A protein surface that mixes an exposed aromatic ring, charged side chains and open loop backbone asks a binder to pack, handle charge and replace hydrogen bonds to water all at once. That was the problem posed here to a nanobody by a DUF5615 domain-containing protein from Hyphomonadaceae.

Target: MFLIDENLSWRLVRLIEQEFPDCRHLSSCGLMTARDEDVWAYAKANGFVLLSKDDDMQELVERHGAPPKLVWLKLGNVSTSQIAQVMLSRANDIRDFLQSPSGQLLVLD

Starting nanobody: QVQLQESGGGLVQAGGSLRLSCAASGSIDSSYSMGWYRQAPGKEREFVAAIDYDGYTNYADSVKGRFTISRDNAKNTVYLQMNSLKPEDTAVYYCAVMDADTNRVLYWGQGTQVTVSS

The predicted pose of the binder on its target:
């Protein structure tokens, strides 16, 4: 489902798995030191949606378009539990975005 | 300040097992996770495994199914059971304490050498 960027906690996988199964964190994929372009290419090749708070990742998706789609976290300095709660509370909006044929970027703020 | 003391490294034949231990000398609470990184000669340090305060684990794909991380909260100690070792697992293994929300490593151990001979 989601490929979770390096500066977000790998604990998100467990915390959101009931609504968003089959997520992966970059650490499990050996991509912790990868450039954003390589992370983007990996997500495209493997059918992931990107989950990131990184401006550089947003710029890549804007330049290249989906796939991959991006869910972009603009929540400020919040805990992993707060991020998970936002994603779970917005689960229907996120699923509608993922199913949209024209959707490229969803901002969670 | 947290100090980390690793032990359990050594030389082992391929297919063998080793168990690494890392004891922390400070308070470790739910704001931290503990884990292991490794660095082979000529390579960048890479993530191996981590465990949070509640026992939830994360593994690199390269070790999943062969390595098991565990912890003893009473002893502030994390363990890495390494089974089915391969020559590719040869590296210096570093214990790490990380911020649980950002994954930033806050404290590193001194490292312990693991050498897997064919």
């Amino acid at each position: 489902m989601f490929l979770i960027d390096e500066n977000l906690s790998w604990r998100l996988v467990r915390l959101i798995e009931q609504e968003f199964p089959d997520c992966r964190h970059l650490s499990s994929c050996g991509l912790m030191t990868a450039r954003d372009e390589d992370v983007w290419a990996y997500a495209k090749a493997n059918g992931f949606v990107l989950l990131s708070k990184d401006d550089d990742m947003q710029e890549l998706v804007e330049r290249h378009g989906a796939p991959p789609k991006l869910v972009w976290l603009k929540l400020g300095n919040v805990s992993t539990s707060q991020i998970a709660q936002v994603m779970l509370s917005r689960a229907n909006d996120i699923r509608d975005f993922l199913q949209s044929p024209s959707g490229q970027l969803l901002v969670l703020d | 300040q947290v100090q980390l003391q690793e032990s359990g490294g050594g030389l082992v034949q391929a297919g063998g097992s080793l168990r690494l231990s890392c004891a922390a000398s400070g308070s470790i609470d739910s704001s931290y996770s503990m884990g292991w990184y490794r660095q082979a000669p000529g390579k960048e340090r890479e993530f191996v495994a981590a465990i949070d305060y509640d026992g939830y684990t994360n593994y690199a794909d390269s070790v999943k199914g062969r390595f098991t991380i565990s912890r003893d909260n009473a002893k502030n100690t994390v363990y890495l059971q390494m089974n089915s070792l391969k020559p590719e697992d040869t590296a210096v293994y570093y214990c790490a304490v990380m911020d649980a929300d950002t994954n930033r490593v806050l404290y590193w151990g001194q490292g312990t050498q693991v050498t897997v001979s064919s």

All structures and outcomes were computed, and none was measured in a lab. Numbering runs sequentially along each chain, not by an antibody scheme. Every edit was in the binder, and each mutant was built on and compared with the current lead, initially the starting nanobody.

The first mutant changed aspartate 101 to glycine and asparagine 103 to aspartate, both in CDR3. Asp101 had salt-bridged target Arg11, rested on Ser79 and hydrogen-bonded to Thr80, while Asn103 had bonded to target His25 and the backbone of Glu6 and Leu8. The modelled interaction got weaker. Gly101 made little contact, and Asp103 switched to target Ser9 and Trp10, perhaps because aspartate lacks asparagine's hydrogen-bond donor.

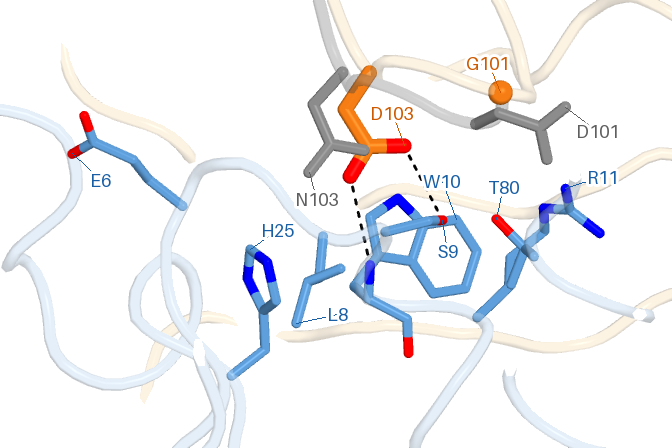
Aspartate 101 to glycine and asparagine 103 to aspartate (old side chains gray, new orange), with target Glu6, Trp10, Arg11 and Thr80 in blue. Here and below, any dashes link polar atoms that lie close in one sampled model; the text goes by what most predictions agree on, which may be fewer bonds.

Next came aspartate 101 to arginine, again replacing the partner of target Arg11 and Thr80, and threonine 102 to isoleucine, where threonine had grazed target Glu6 and Asn7. This mutant was predicted to bind far worse. It could not be placed reliably, and repulsion from target Arg11 was one possible cause.

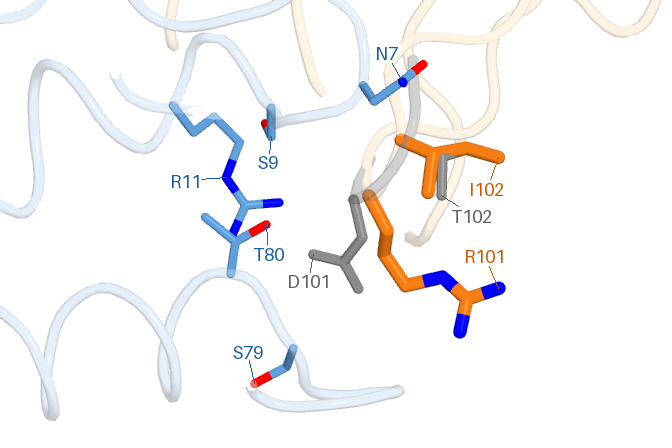
Aspartate 101 to arginine and threonine 102 to isoleucine, near target Asn7, Arg11 and Thr80.

Asparagine 58 to tyrosine, in CDR2, was paired with asparagine 103 to arginine. Asn58 had lain against target Trp10 and hydrogen-bonded to Ser27, while Asn103 had held the target's loop backbone. The pair was computed to be strongly unfavorable. No dependable complex emerged, and either larger side chain may have lacked room.

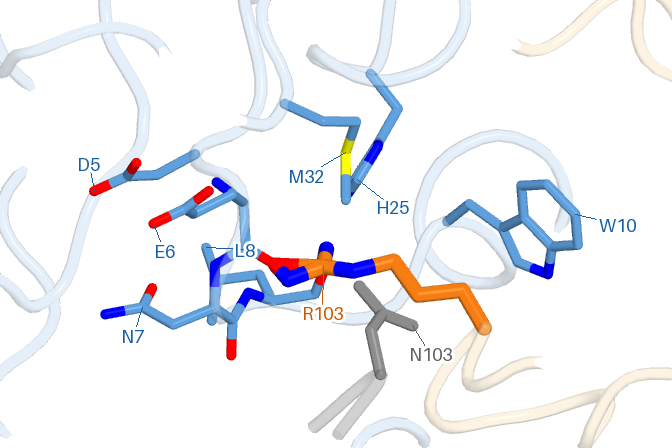
Asparagine 103 to arginine, with target Glu6, Leu8 and His25.

Another mutant combined aspartate 52 to isoleucine with aspartate 54 to asparagine in CDR2. Asp52 had touched target Trp10 and Arg11 and salt-bridged Arg14, whereas Asp54 had no lasting partner. Predicted binding was worse. Ile52 kept the packing but not the salt bridge, and shedding two negative charges near target arginines plausibly hurt.

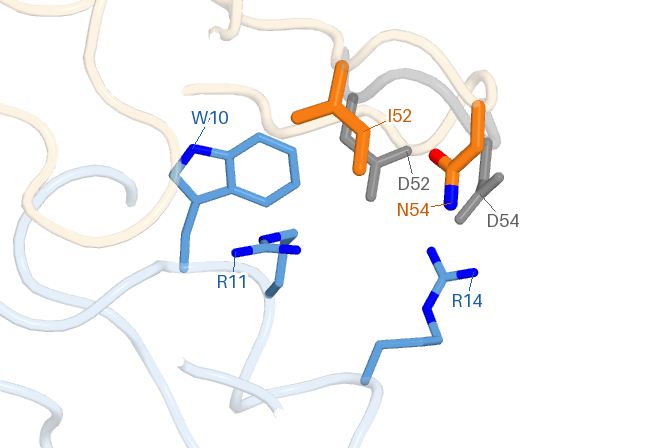
Aspartate 52 to isoleucine and aspartate 54 to asparagine, with target Trp10, Arg11 and Arg14.

Tyrosine 56 to tryptophan came with asparagine 103 to phenylalanine. Tyr56, in CDR2, had spanned target Trp10, Arg11 and Arg14, and Asn103 had bonded to target Glu6, Leu8 and His25. The modelled interaction became much weaker. The binding mode was uncertain, but phenylalanine could not have supplied the amide's hydrogen bonds.

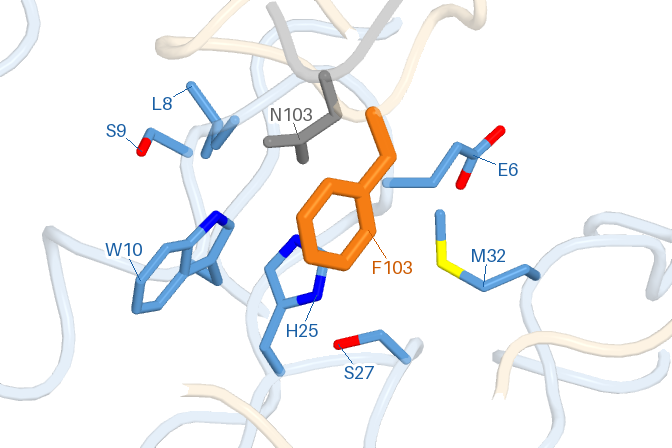
Asparagine 103 to phenylalanine, among target Glu6, Leu8, Trp10 and His25.

Serine 33 to leucine, in CDR1, and threonine 102 to methionine replaced residues that had only brushed the target, the first at Trp10 and the second at Glu6 and Asn7. The combination was computed to be unfavorable. Both new side chains reached target Trp10, and Met102 also met target Ser27. However, target Arg11 traded its salt bridge from binder Asp101 to Asp52, and Asn103 lost its bond to target Leu8, suggesting that added bulk disturbed the polar contacts.

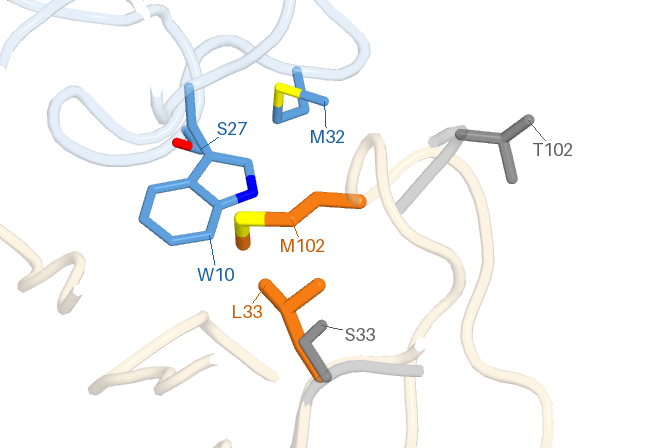
Serine 33 to leucine and threonine 102 to methionine, with the old binder overlaid on the new pose, beside target Trp10, Ser27 and Met32.

Asparagine 58 to aspartate was then combined with asparagine 103 to phenylalanine, removing the amides that had bonded to target Ser27 and to target Glu6, Leu8 and His25, respectively. The mutant was predicted to bind much worse. With no trustworthy pose, lost hydrogen bonding remained only a likely explanation.

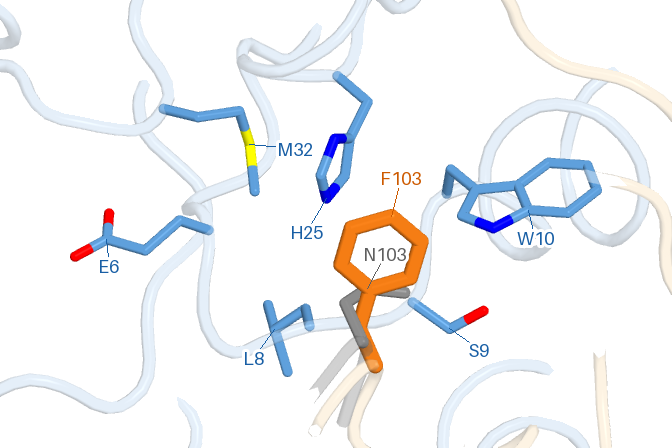
Asparagine 103 to phenylalanine, near target Leu8, Ser9, His25 and Met32.

Alanine 50 to glycine and asparagine 58 to arginine altered two CDR2 residues that had packed against target Trp10. The modelled interaction weakened sharply. Gly50 scarcely reached the ring, and binder Asp52 lost its packing there. Arg58 stayed against it but bonded to target Ser28 instead of Ser27. The fit around the tryptophan had probably loosened.

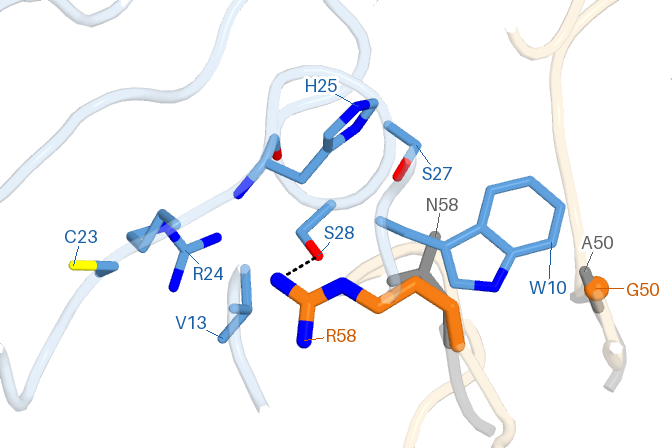
Alanine 50 to glycine and asparagine 58 to arginine, with target Trp10, Ser27 and Ser28.

Aspartate 52 to serine and tyrosine 56 to glutamate changed two residues that had each contacted target Trp10, Arg11 and Arg14. This mutant was predicted to bind better and became the current lead. Ser52 kept only the tryptophan contact, while Glu56 retained the tyrosine's packing partners and took over the salt bridge to target Arg14. Position 56 may have been the better place from which to pair with that arginine, though neither edit was tested alone.

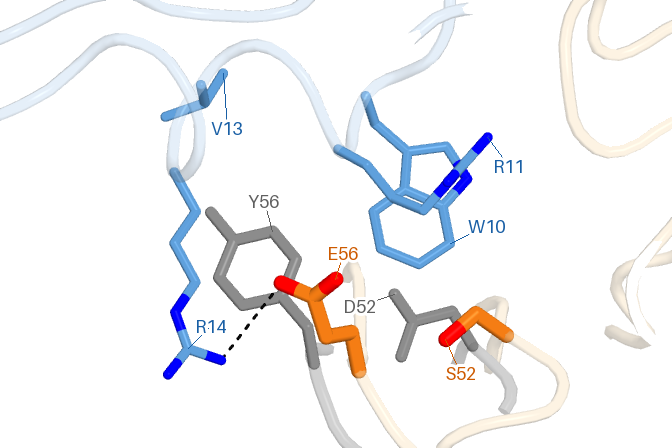
Aspartate 52 to serine and tyrosine 56 to glutamate, with target Trp10, Arg11 and Arg14.

On that background came isoleucine 51 to aspartate and serine 52 to glutamate. Ile51 had skimmed target Trp10, and Ser52 had rested on it. The edits were computed to be very unfavorable. Asp51 had no stable contact, yet Glu52 kept the packing and salt-bridged target Arg11, so the contacts did not explain the result. Position 51 usually faces a nanobody's core, where a charge could be costly.

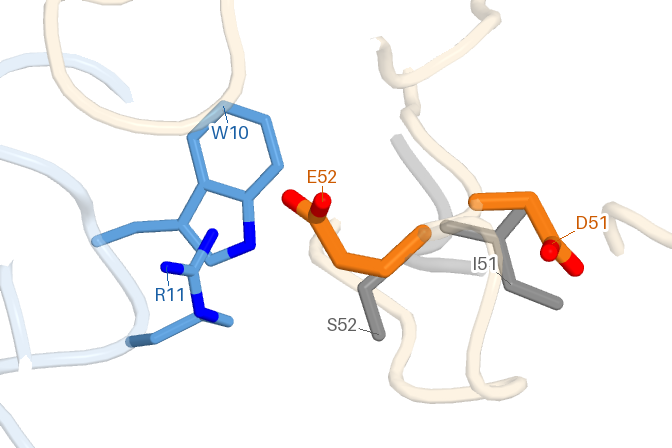
Isoleucine 51 to aspartate and serine 52 to glutamate, near target Trp10 and Arg11.

Serine 33 to asparagine and serine 52 to arginine followed, the former serine having lightly touched target Trp10 and the latter having packed against it. Predicted binding was far worse. No reliable arrangement was found, possibly because Arg52 brought bulk and positive charge toward the target's arginines.

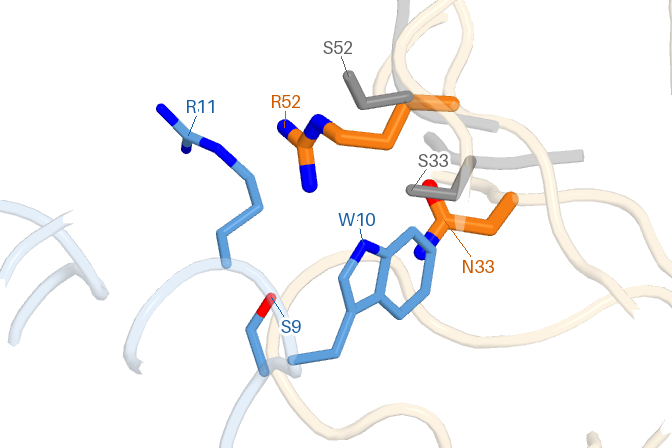
Serine 33 to asparagine and serine 52 to arginine, with target Ser9, Trp10 and Arg11.

Threonine 57 to alanine and threonine 102 to serine trimmed residues with faint target contacts, the first to Trp10 and the second to Glu6, Asn7 and Lys53. The modelled interaction was essentially unchanged, and the current lead stayed. Binder Phe47 gained contact with target Met32, but both edited positions remained peripheral, which probably explained the tolerance.

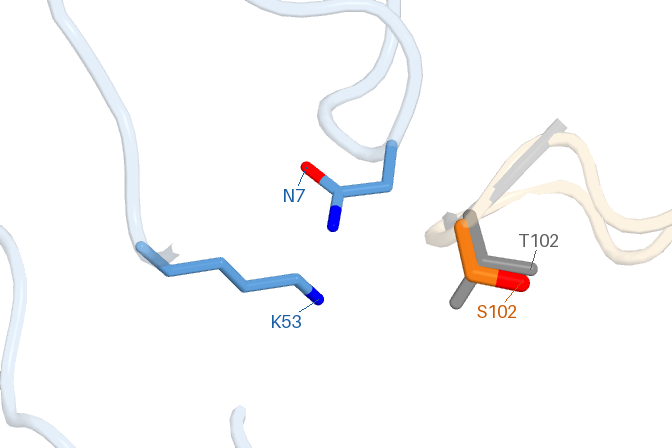
Threonine 102 to serine, beside target Asn7 and Lys53.

Glutamate 56 to lysine was paired with tyrosine 59 to tryptophan. Glu56 had lain across target Trp10 and Arg11 and salt-bridged Arg14, while Tyr59 had just reached target Ser28. The mutant was predicted to bind worse. Lys56 kept only target Trp10, and the charge reversal apparently outweighed new backbone hydrogen bonds from Trp59 to target Ser28 and from Asp101 to target Ser9.

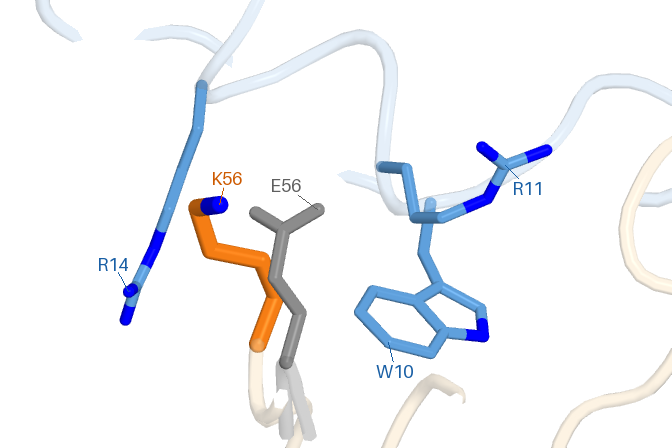
Glutamate 56 to lysine, with target Trp10, Arg11 and Arg14.

Alanine 100 to proline accompanied asparagine 103 to aspartate. Ala100 had bonded through its backbone to target Ser9 and Arg11, and Asn103 through its side chain to target Glu6, Leu8 and His25. The computed effect was strongly unfavorable. Pro100 kept its bonds and added one to target Thr80, but Asp103 again moved to target Ser9 and Trp10. That shift was a likely cost, although proline may also have strained the loop.

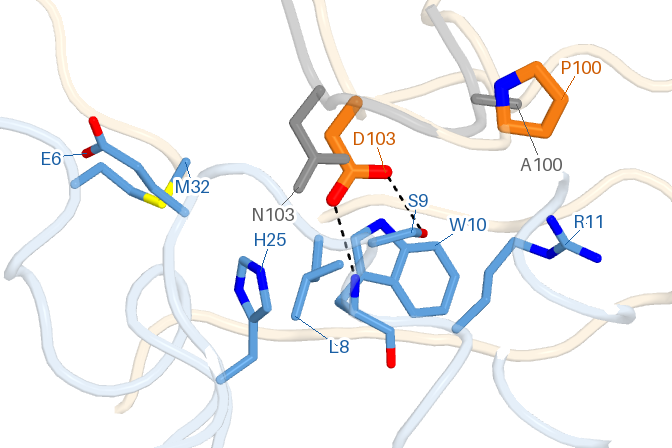
Alanine 100 to proline and asparagine 103 to aspartate, among target Ser9, Trp10, Arg11 and His25.

Serine 52 to proline and glutamate 56 to aspartate replaced two neighbours of target Trp10, the second also contacting target Arg11 and Arg14. The modelled interaction got much weaker. Asp56 still salt-bridged target Arg14, but neither new residue packed properly against the tryptophan, and Asn103 lost its bond to target His25. Charge alone was apparently not enough.

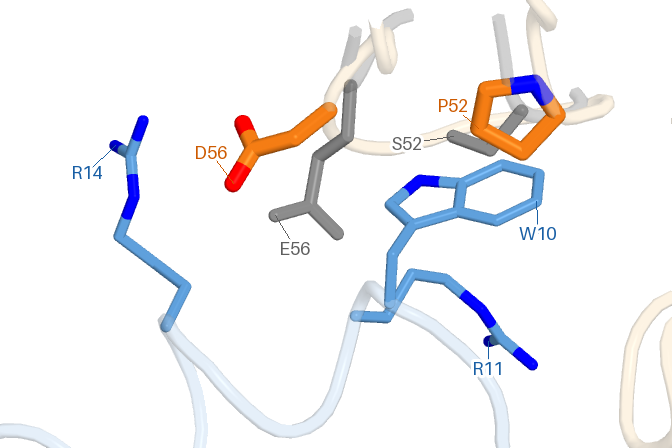
Serine 52 to proline and glutamate 56 to aspartate, with target Trp10, Arg11 and Arg14.

Alanine 100 to phenylalanine and threonine 102 to lysine changed the backbone partner of target Ser9 and Arg11 and a residue skirting target Glu6, Asn7 and Lys53. This mutant was predicted to bind far worse. Its placement was uncertain, but crowding or repulsion from target Lys53 could have contributed.

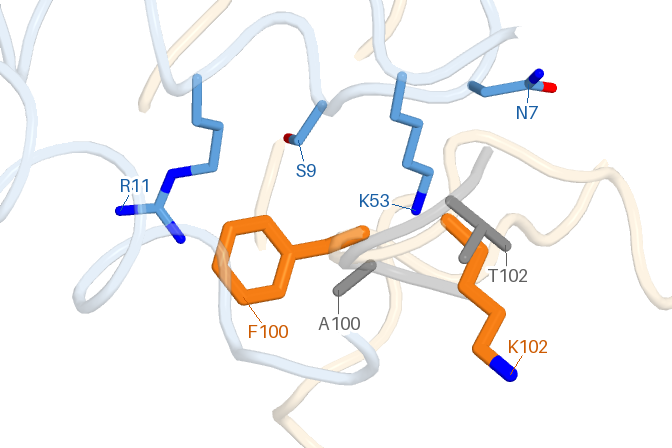
Alanine 100 to phenylalanine and threonine 102 to lysine, near target Ser9, Arg11 and Lys53.

Serine 33 to aspartate and serine 52 to aspartate revisited the serines that had respectively grazed and packed against target Trp10. The pair was computed to be favorable and was carried into the current lead. Asp33 hydrogen-bonded to the tryptophan, Asp52 packed against it, and both salt-bridged target Arg11. With Glu56 covering target Arg14, the restored Asp52 was presumably free to serve the other arginine.

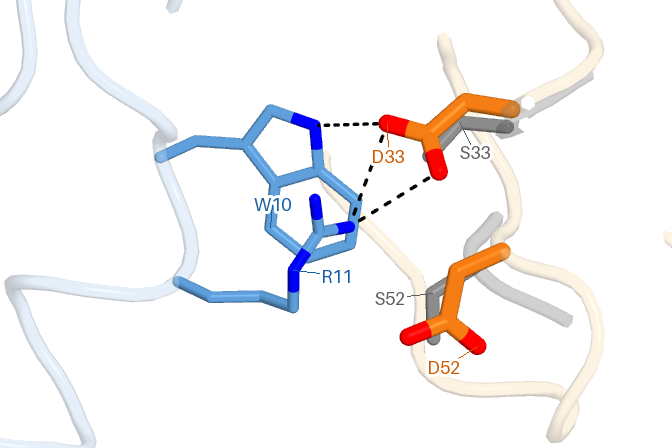
Serine 33 to aspartate and serine 52 to aspartate, with target Trp10 and Arg11.

Glutamate 56 to arginine came with aspartate 101 to glycine. In this lead, Glu56 had touched target Trp10 and salt-bridged Arg14, while Asp101 had engaged target Ser79 and Thr80. The modelled interaction got weaker. Arg56 retained only the tryptophan and Gly101 made just glancing contacts, so either loss could have been responsible.

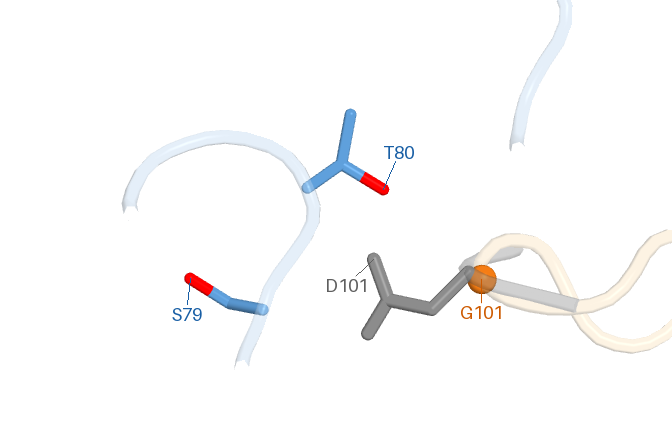
Aspartate 101 to glycine, beside target Ser79 and Thr80.

The best design overall therefore differed from the start by serine 33 to aspartate and tyrosine 56 to glutamate, with position 52 back at aspartate. It was predicted to bind far better than the starting nanobody, with a confidently modelled interface.

Final design: QVQLQESGGGLVQAGGSLRLSCAASGSIDSSYDMGWYRQAPGKEREFVAAIDYDGETNYADSVKGRFTISRDNAKNTVYLQMNSLKPEDTAVYYCAVMDADTNRVLYWGQGTQVTVSS

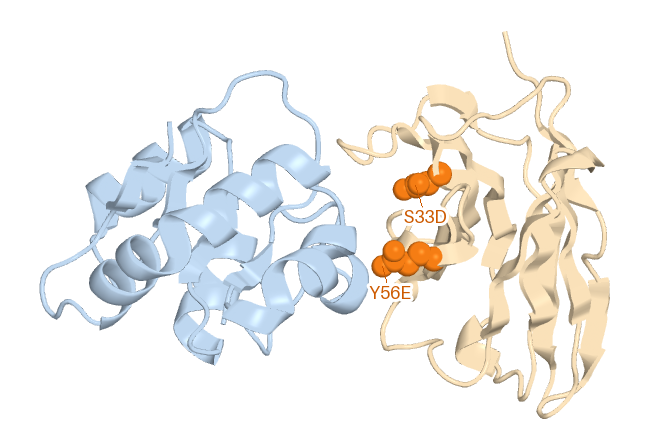
The whole final complex, target pale blue and binder pale orange, with side chains that differ from the start as orange spheres.

For this target, the predictions favored a binder that fitted closely around Trp10 and offered acids to the nearby arginines. Binder Ala50, Asp52, Glu56 and Asn58 supplied the packing, Asp33 and Asp52 paired with target Arg11, and Glu56 paired with target Arg14. In CDR3, they favored a small Ala100, Asp101 bonding to target Thr80, and the neutral amide of Asn103 against the target's loop backbone and His25. Framework Glu44, Phe47 and Asp61 contacted target Thr33, Ser27 and Arg24, respectively, but were never varied.

Because edits came in pairs, the things to avoid were inferred from patterns: positive charge facing the target's arginines, bulky residues at binder positions 58, 100 and 102, replacement of Asp101 or Asn103, a charge at position 51, and glycine or proline where a side chain had packed against target Trp10.